# Refining a nanobody against ComE operon protein 1

The target is ComE operon protein 1 from Acidithiobacillus, possibly just one domain of it. Its site is a helical surface mixing small alanines with larger hydrophobic and charged side chains.

Target sequence: MRRGKTARQGLWLGLVSLCMMAAGAWAQAAGTGCPVAVDINHADAARLRCLPGIGEKRSAAIIAFREAHGPFPGPASLAAVLGPKMAQTLRARVVVTPVSR

Starting nanobody, 126 residues: QVQLQESGGGLVAAGGSLRLSCAASGNIDDSYIVGWYRQAPGKERELVASIFPNNATLYADSVKGRFTISRDNAKNTVYLAMASLKPEDTAVYYCAATNILRLRGNARYPSAYDYWGQGTQVTVSS

Predicted starting complex, target first:
């Protein structure tokens, strides 16, 4: 009887979906390594230190400046904190997303 | 430890200029944020200007275009050049500093700064 098997398969598929949701949450927690591009408006000090030449002092300066002055409007604005040469060198590793607040 | 000493305050006519100096006894190199704050009688202490590592600067809107903060690391001194002074600029001016690695909270607020000078009076007459 094909009708009865179809109803029972529906119940089994529901249980499989629950397992997949747990796996998805686990994958997101495991992705804490250095990203290819760093968002300078949202990255914490550890993420900012993924940028070449950015150590403890420069990461602290980036955070202090964006908190006091406001978010960076674009990657070139890093020049205000790091100077024009370093800002240009980091261009390929930096992204800027707007801060809604 | 860092000790800060302000100088250069005084009485000046409206439209005049002054330059305040903040001399440090300890090293305030490129690792320090240095700020100028002012407090008029009966008012809260407010930010005037800050200078960050690599000489990035921040100004209060009320002083933009009139005041300039600068740093001379060779003299271990931070300056506030004040031009086009107005009677509402009358206040005690304070120098403050904190190491960027020890910064607590937002550098716009006085609570972020570990070291303070005693203040210098600026009086602008009408």
């Amino acid at each position: 009887m094909r009708r009865g098997k179809t109803a029972r398969q529906g119940l089994w598929l529901g249980l499989v979906s629950l397992c997949m949701m747990a796996a998805g949450a686990w994958a997101q927690a495991a992705g804490t390594g250095c990203p290819v591009a760093v968002d300078i408006n949202h990255a914490d000090a550890a993420r900012l230190r993924c940028l070449p030449g950015i150590g403890e002092k420069r990461s602290a300066a980036i955070i202090a400046f964006r908190e006091a002055h406001g978010p960076f409007p674009g990657p070139a604005s890093l020049a205000a904190v790091l100077g024009p040469k370093m800002a240009q060198t980091l261009r390929a590793r930096v992204v800027v997303t707007p801060v809604s607040r | 430890q860092v000790q800060l000493q302000e100088s250069g305050g005084g009485l000046v006519a409206a439209g005049g200029s002054l330059r305040l100096s903040c001399a440090a006894s300890g090293n305030i190199d490129d690792s320090y944020i240095v700020g100028w704050y002012r407090q008029a009688p009966g008012k809260e202490r407010e930010l005037v200007a800050s200078i960050f590592p690599n000489n990035a600067t921040l100004y209060a809107d009320s002083v933009k275009g009139r005041f300039t903060i600068s740093r001379d690391n060779a003299k271990n001194t931070v300056y506030l050049a004040m031009a086009s002074l107005k009677p509402e600029d009358t206040a005690v001016y304070y120098c403050a500093a904190t190491n960027i690695l020890r910064l607590r909270g937002n550098a716009r607020y006085p609570s972020a700064y570990d070291y303070w000078g005693q203040g210098t009076q600026v009086t602008v007459s009408s």

Numbering is sequential along each chain rather than following an antibody scheme. On the target, the site covers much of Glu56 to His69, plus Ala80 and Val81. The nanobody meets it with its three binding loops, CDR1, CDR2 and CDR3.

All structures and binding outcomes here come from computation, and none has been measured. Each step makes two replacements in the running best nanobody, initially the starting design.

## Step 1: Pro53→Val and Leu58→Ile

In CDR2, Pro53 grazes target Val81, while Leu58 rests against target Ala68 and His69. Predicted binding is essentially unchanged, so the starting design stays. Val53 now meets target Ala61, and Ile58 adds target Phe65 to the leucine's partners, but these extra contacts bring no clear net benefit.

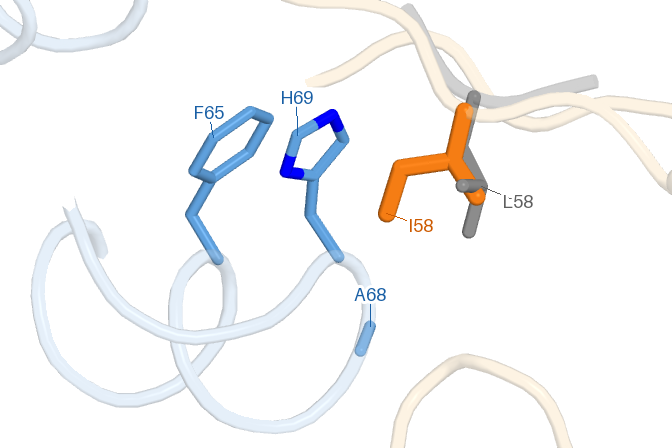
Leu58→Ile beside target Phe65, Ala68 and His69, with the old side chain gray, the new one orange and target residues blue. Throughout, dashed lines are the polar contacts of just the one model drawn; the discussion ignores those that don't recur across predictions.

## Step 2: Phe52→Ile and Ile100→Trp

Phe52 in CDR2 lies against target Ala64 and Phe65, and Ile100 in CDR3 covers target Ala60 and Ala61. The variant is predicted to bind far worse and cannot be placed reliably on the target. Alanines let a partner approach a helix closely, so tryptophan may be too bulky here, while isoleucine lacks the broad face of Phe52.

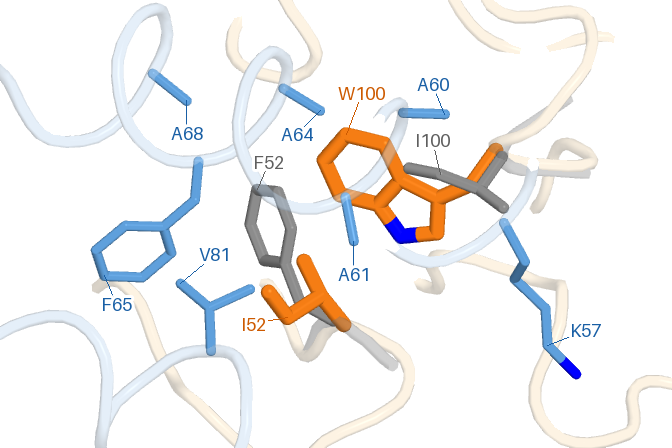
Ile100→Trp and Phe52→Ile, overlaid on the earlier pose near target Ala60, Ala61, Ala64 and Phe65.

## Step 3: Leu58→Tyr and Ala107→Gln

Leu58 contacts target Ala68 and His69, and Ala107 in CDR3 just brushes that same alanine. This pair underperforms badly in silico, leaving no trustworthy picture of the new contacts. Both replacements add bulk near target Ala68, so crowding is plausible.

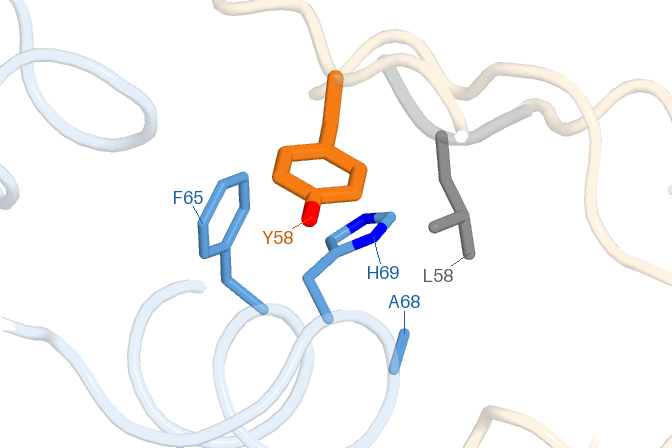
Leu58→Tyr with target Phe65, Ala68 and His69.

## Step 4: Leu103→Met and Gly105→His

Within CDR3, Leu103 sits on target Ala64, and Gly105 lightly touches target Glu67. Predicted binding is reduced, and the arrangement of the complex is uncertain. Flexible methionine may fit less snugly than leucine, or the loop may need a backbone shape that glycine adopts more easily.

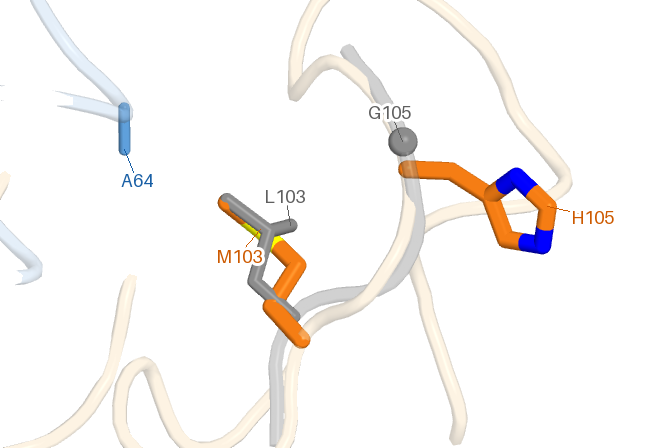
Leu103→Met and Gly105→His near target Ala64.

## Step 5: Phe52→Leu and Gly105→Arg

The Phe52 ring covers target Ala64 and Phe65, while Gly105 skims target Glu67. Predicted binding falls sharply, with no dependable geometry to inspect. Arginine could in principle pair with the glutamate, but any such benefit seems outweighed by losing the ring, the glycine's flexibility, or both.

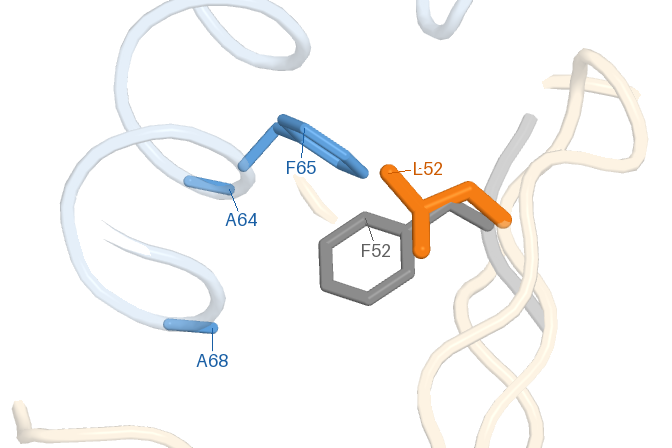
Phe52→Leu, superimposed on the earlier pose beside target Ala64, Phe65 and Ala68.

## Step 6: Ala56→Val and Leu58→Phe

The binder's Ala56, in CDR2, touches target Phe65, and nearby Leu58 meets target Ala68 and His69. The result is predicted to bind much worse. Its contacts are unresolved, though both replacements remain hydrophobic, which suggests a problem of size or shape.

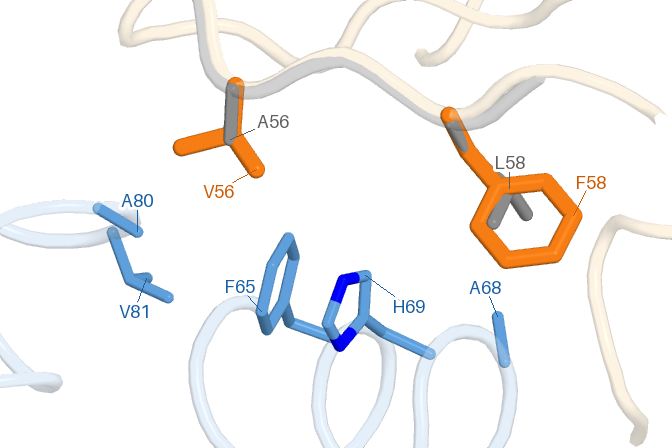
Leu58→Phe and Ala56→Val, laid onto the earlier pose near target Phe65, Ala68 and His69.

## Step 7: Ile33→Val and Leu103→Phe

Target Ala64 is touched faintly by Ile33 in CDR1 and more fully by Leu103. In silico, the variant underperforms by a wide margin and finds no convincing placement. Shrinking one side chain while enlarging the other may spoil the fit around that alanine.

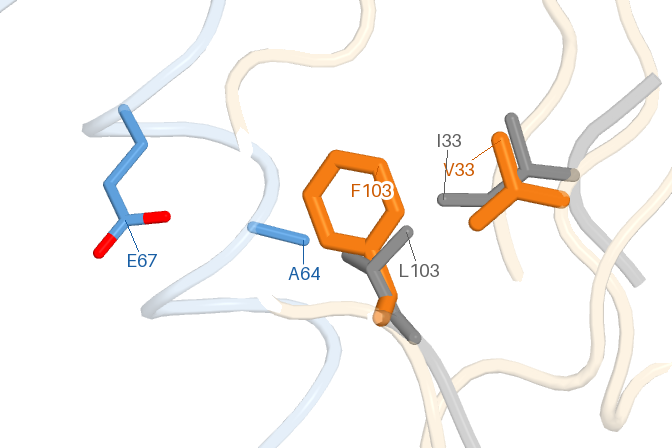
Leu103→Phe and Ile33→Val with target Ala64 and Glu67.

## Step 8: Ser31→Asp and Asn54→Phe

Ser31 in CDR1 hydrogen-bonds to target Lys57. Asn54 in CDR2 leans on target Val81 and hydrogen-bonds to its backbone. Predicted binding is improved, and both replacements enter the running best.

Asp31 forms a salt bridge with target Lys57, adding charge attraction where serine offers only a neutral hydroxyl. Phe54 gives up the asparagine's contacts to lie against target Lys57, Arg58 and Ala61. Lysine and arginine have long hydrocarbon stems, which probably suit an aromatic ring. Either replacement, or both, could account for the gain.

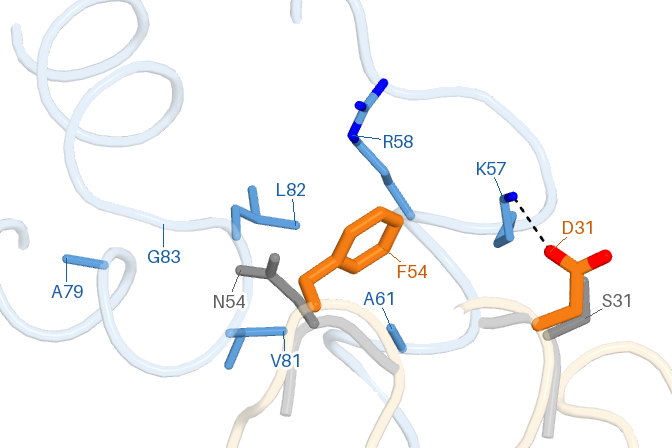
Asn54→Phe and Ser31→Asp among target Lys57, Arg58, Ala61 and Val81.

## Step 9: Pro53→Lys and Leu103→Phe

Pro53 has only a glancing contact with target Val81, whereas Leu103 rests on target Ala64. Predicted binding is greatly reduced, and no reliable complex emerges. Phe103 also appears in step 7, casting suspicion on its bulk, although a new lysine might be repelled by target Lys57 and Arg58.

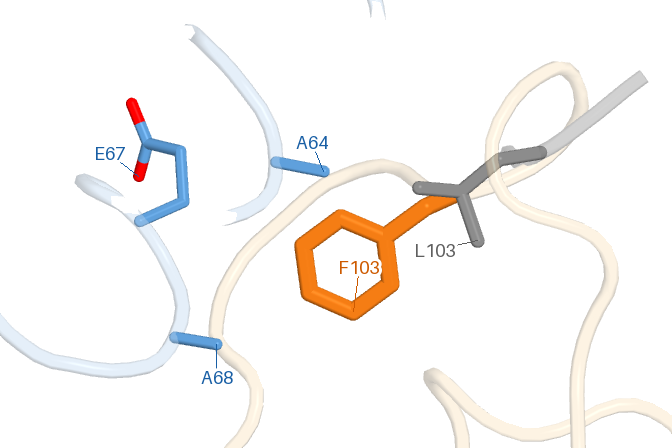
Leu103→Phe beside target Ala64, Glu67 and Ala68.

## Step 10: Phe54→His and Arg108→Ser

Phe54 spans target Lys57, Arg58 and Ala61. Arg108 in CDR3 touches target Ala68 and hydrogen-bonds to its backbone. This variant is predicted to bind far worse, with its orientation left in doubt. Histidine is more polar than phenylalanine, and serine is probably too short to do the arginine's job.

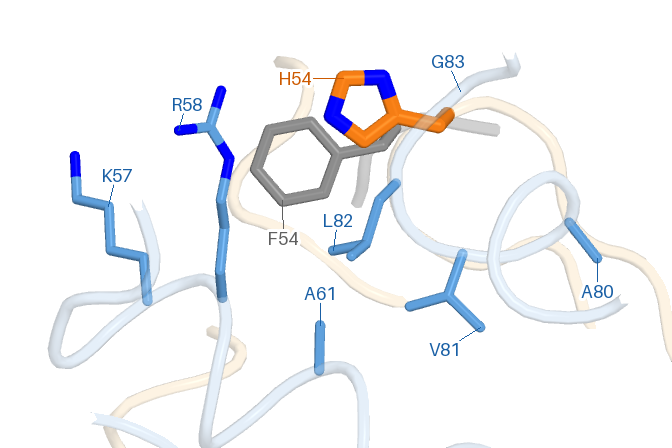
Phe54→His near target Lys57, Arg58, Ala61 and Val81.

## Step 11: Ile100→Asp and Arg108→Ile

Ile100 covers target Ala60 and Ala61, while Arg108 reaches the backbone of target Ala68. The pair underperforms heavily in silico, and its contacts cannot be read with confidence. Burying a charge against alanines is likely costly, and an isoleucine side chain cannot donate a hydrogen bond.

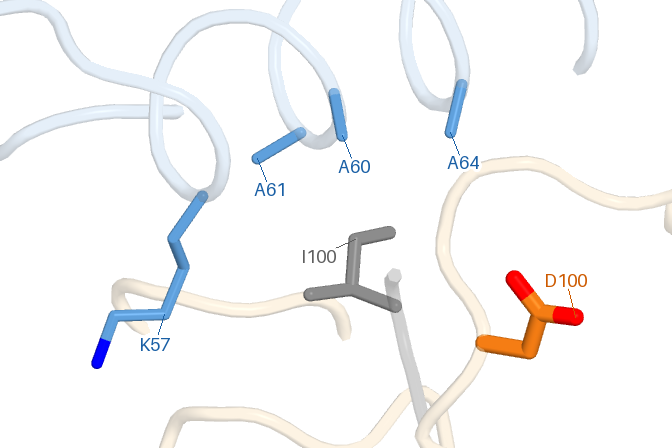
Ile100→Asp, overlaid on the earlier pose with target Lys57, Ala60, Ala61 and Ala64.

## Step 12: Leu58→Ile and Thr98→Val

Leu58 lies against target Ala68 and His69, while Thr98 in CDR3 has no consistent target contact. The variant outperforms the running best in silico and takes its place.

Ile58 keeps the leucine's partners and also reaches target Phe65, whereas Val98 still makes no steady contact. It is tempting to credit the isoleucine, but it makes the same contacts in step 1 without a gain. Val98 may help indirectly by shaping CDR3, or Val53 may mask a benefit in that earlier pair.

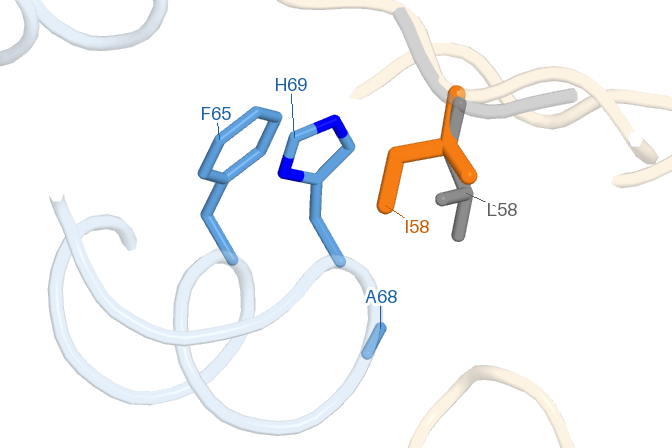
Leu58→Ile against target Phe65, Ala68 and His69.

## Step 13: Asp31→Arg and Phe52→Trp

Asp31 pairs with target Lys57, and Phe52 sits over target Ala64 and Phe65. Predicted binding drops steeply, without a credible bound arrangement. The charge reversal probably turns attraction into repulsion, and tryptophan, though aromatic, may overfill the phenylalanine's space.

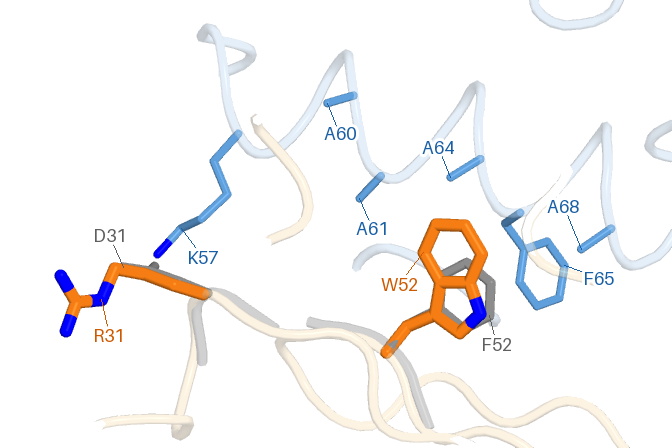
Phe52→Trp and Asp31→Arg, superimposed on the earlier pose near target Lys57, Ala64 and Phe65.

## Step 14: Asp31→Ser and Ala56→Asp

Asp31 supplies the salt bridge to target Lys57, and Ala56 abuts target Phe65. The design is predicted to bind much worse, and its placement is unclear. Since the starting design accommodates Ser31, the stronger suspect is Asp56, which would put a charge against a hydrophobic ring. Losing the salt bridge may add to the cost.

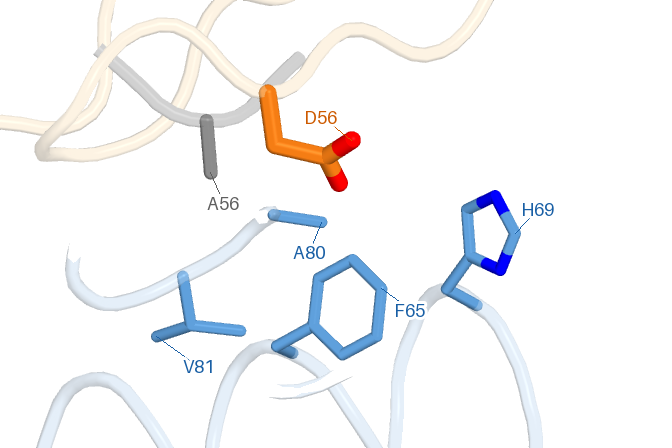
Ala56→Asp with target Phe65, His69, Ala80 and Val81.

## Step 15: Asp30→Ser and Pro53→Gly

Asp30 in CDR1 has no lasting target contact, and Pro53 only brushes target Val81. Predicted binding is about the same, so neither replacement is kept.

Ser30 and Gly53 are as peripheral as their predecessors, but Phe54 changes partners. It leaves target Lys57, Arg58 and Ala61 for target Leu82 and Gly83, and its backbone hydrogen-bonds to that of target Val81. Glycine may free the loop to adopt a comparably favorable shape.

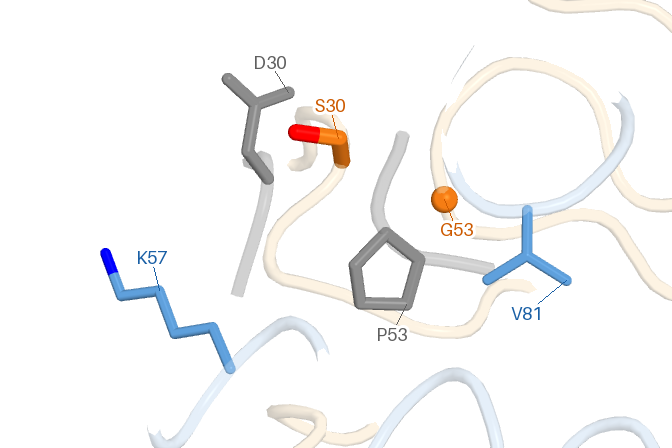
Pro53→Gly and Asp30→Ser near target Lys57 and Val81.

## Step 16: Ile58→Tyr and Asn106→Tyr

Ile58 contacts target Phe65, Ala68 and His69. Asn106 in CDR3 rests on target Glu67 and hydrogen-bonds to its backbone. Predicted binding is severely reduced, and no pose can be trusted. As in steps 3 and 6, a ring at binder position 58 may be too large, though it is never tested alone.

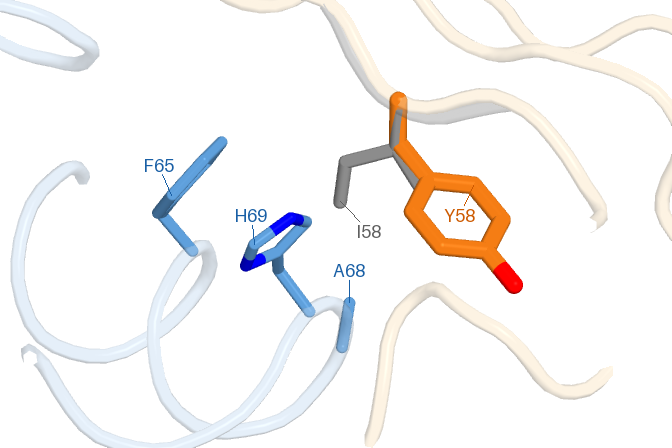
Ile58→Tyr, laid onto the earlier pose beside target Phe65, Ala68 and His69.

## Step 17: Ile58→Asn and Asn106→Ser

Again, Ile58 starts against target Phe65, Ala68 and His69, and Asn106 against target Glu67. This variant is predicted to bind worse.

Asn58 touches and hydrogen-bonds to target His69 but loses the isoleucine's other partners. Ser106 drops the backbone hydrogen bond and merely grazes target Glu67 and Ala68, while Phe54 loses contact with target Lys57. The new hydrogen bond apparently cannot repay these losses.

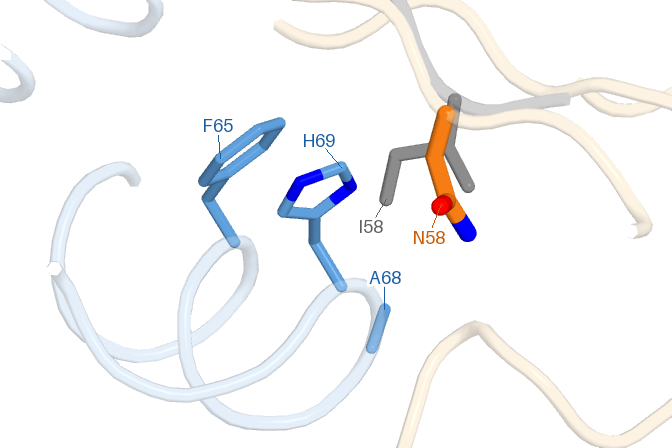
Ile58→Asn with target Phe65, Ala68 and His69.

## Step 18: Phe52→Ile and Phe54→Lys

Phe52 covers target Ala64 and Phe65, and Phe54 lies along target Lys57, Arg58 and Ala61. The combination underperforms markedly in silico, leaving the interface undefined. Removing both rings probably strips away hydrophobic contact, and lysine would bring positive charge to an already positive patch.

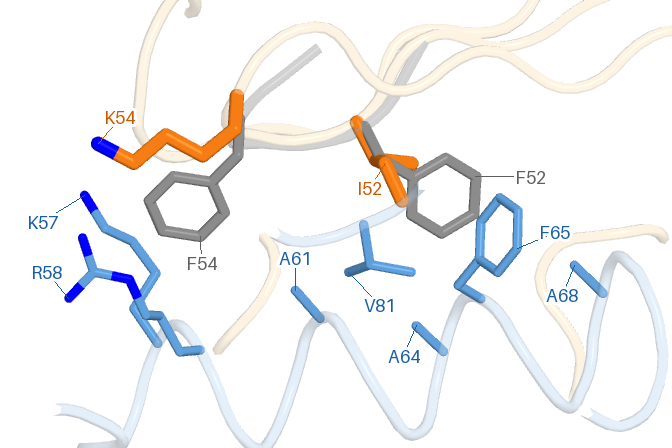
Phe54→Lys and Phe52→Ile, overlaid on the earlier pose near target Lys57, Arg58, Ala64 and Phe65.

## Step 19: Phe52→Ile and Ala56→Phe

Phe52 and Ala56 both meet target Phe65, with Phe52 also touching target Ala64. Predicted binding is far worse, and the new contacts remain uncertain. A ring at binder position 56 seems unable to stand in for the one removed, and may itself cause crowding.

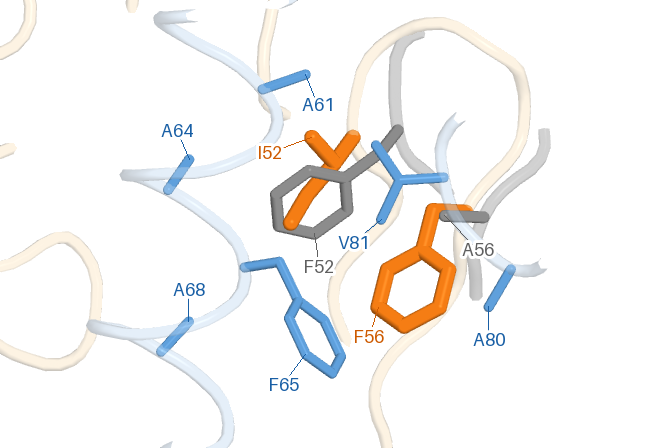
Ala56→Phe and Phe52→Ile, superimposed on the earlier pose beside target Ala64, Phe65 and Val81.

## What this target wants from a binder

The overall best is the step 12 design, carrying Ser31→Asp, Asn54→Phe, Leu58→Ile and Thr98→Val. It is predicted to bind far better than the start, with moderate confidence in its modelled interface.

Final sequence: QVQLQESGGGLVAAGGSLRLSCAASGNIDDDYIVGWYRQAPGKERELVASIFPFNATIYADSVKGRFTISRDNAKNTVYLAMASLKPEDTAVYYCAAVNILRLRGNARYPSAYDYWGQGTQVTVSS

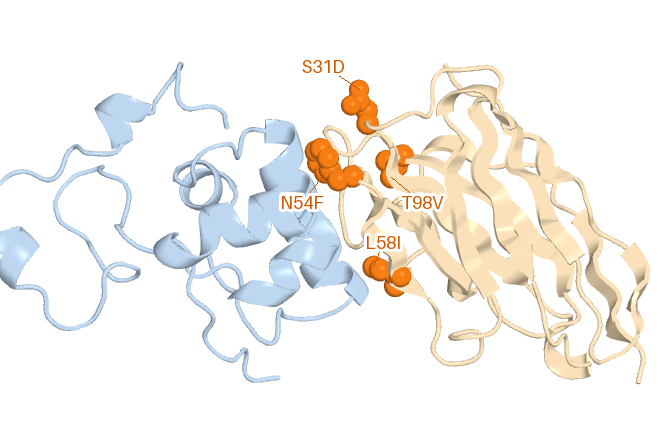
The final complex, with the target pale blue, the binder pale orange and side chains that differ from the start as orange spheres.

The predictions favor a closely fitted hydrophobic surface. In CDR2, that means Phe52 over target Ala64 and Phe65, a small Ala56 beside that target ring, and an aliphatic Ile58 against target Phe65, Ala68 and His69. Around target Lys57, they favor an acidic Asp31 for the charge together with Phe54 for the adjoining nonpolar surface.

In CDR3, aliphatic Ile100 and Leu103 cover target Ala60, Ala61 and Ala64. Polar Asn106 hydrogen-bonds to the backbone of target Glu67, and the long Arg108 reaches target Ala68. Leu101 contacts target Glu56 and Lys57 but is never varied.

The predictions disfavor variants that replace Phe52, put rings at binder positions 56, 58, 100 or 103, or place charge on the hydrophobic contacts or positive charge near target Lys57. Variants replacing Gly105, Asn106 or Arg108 also fare poorly. Because every step changes two residues, each of these single-position preferences remains an inference.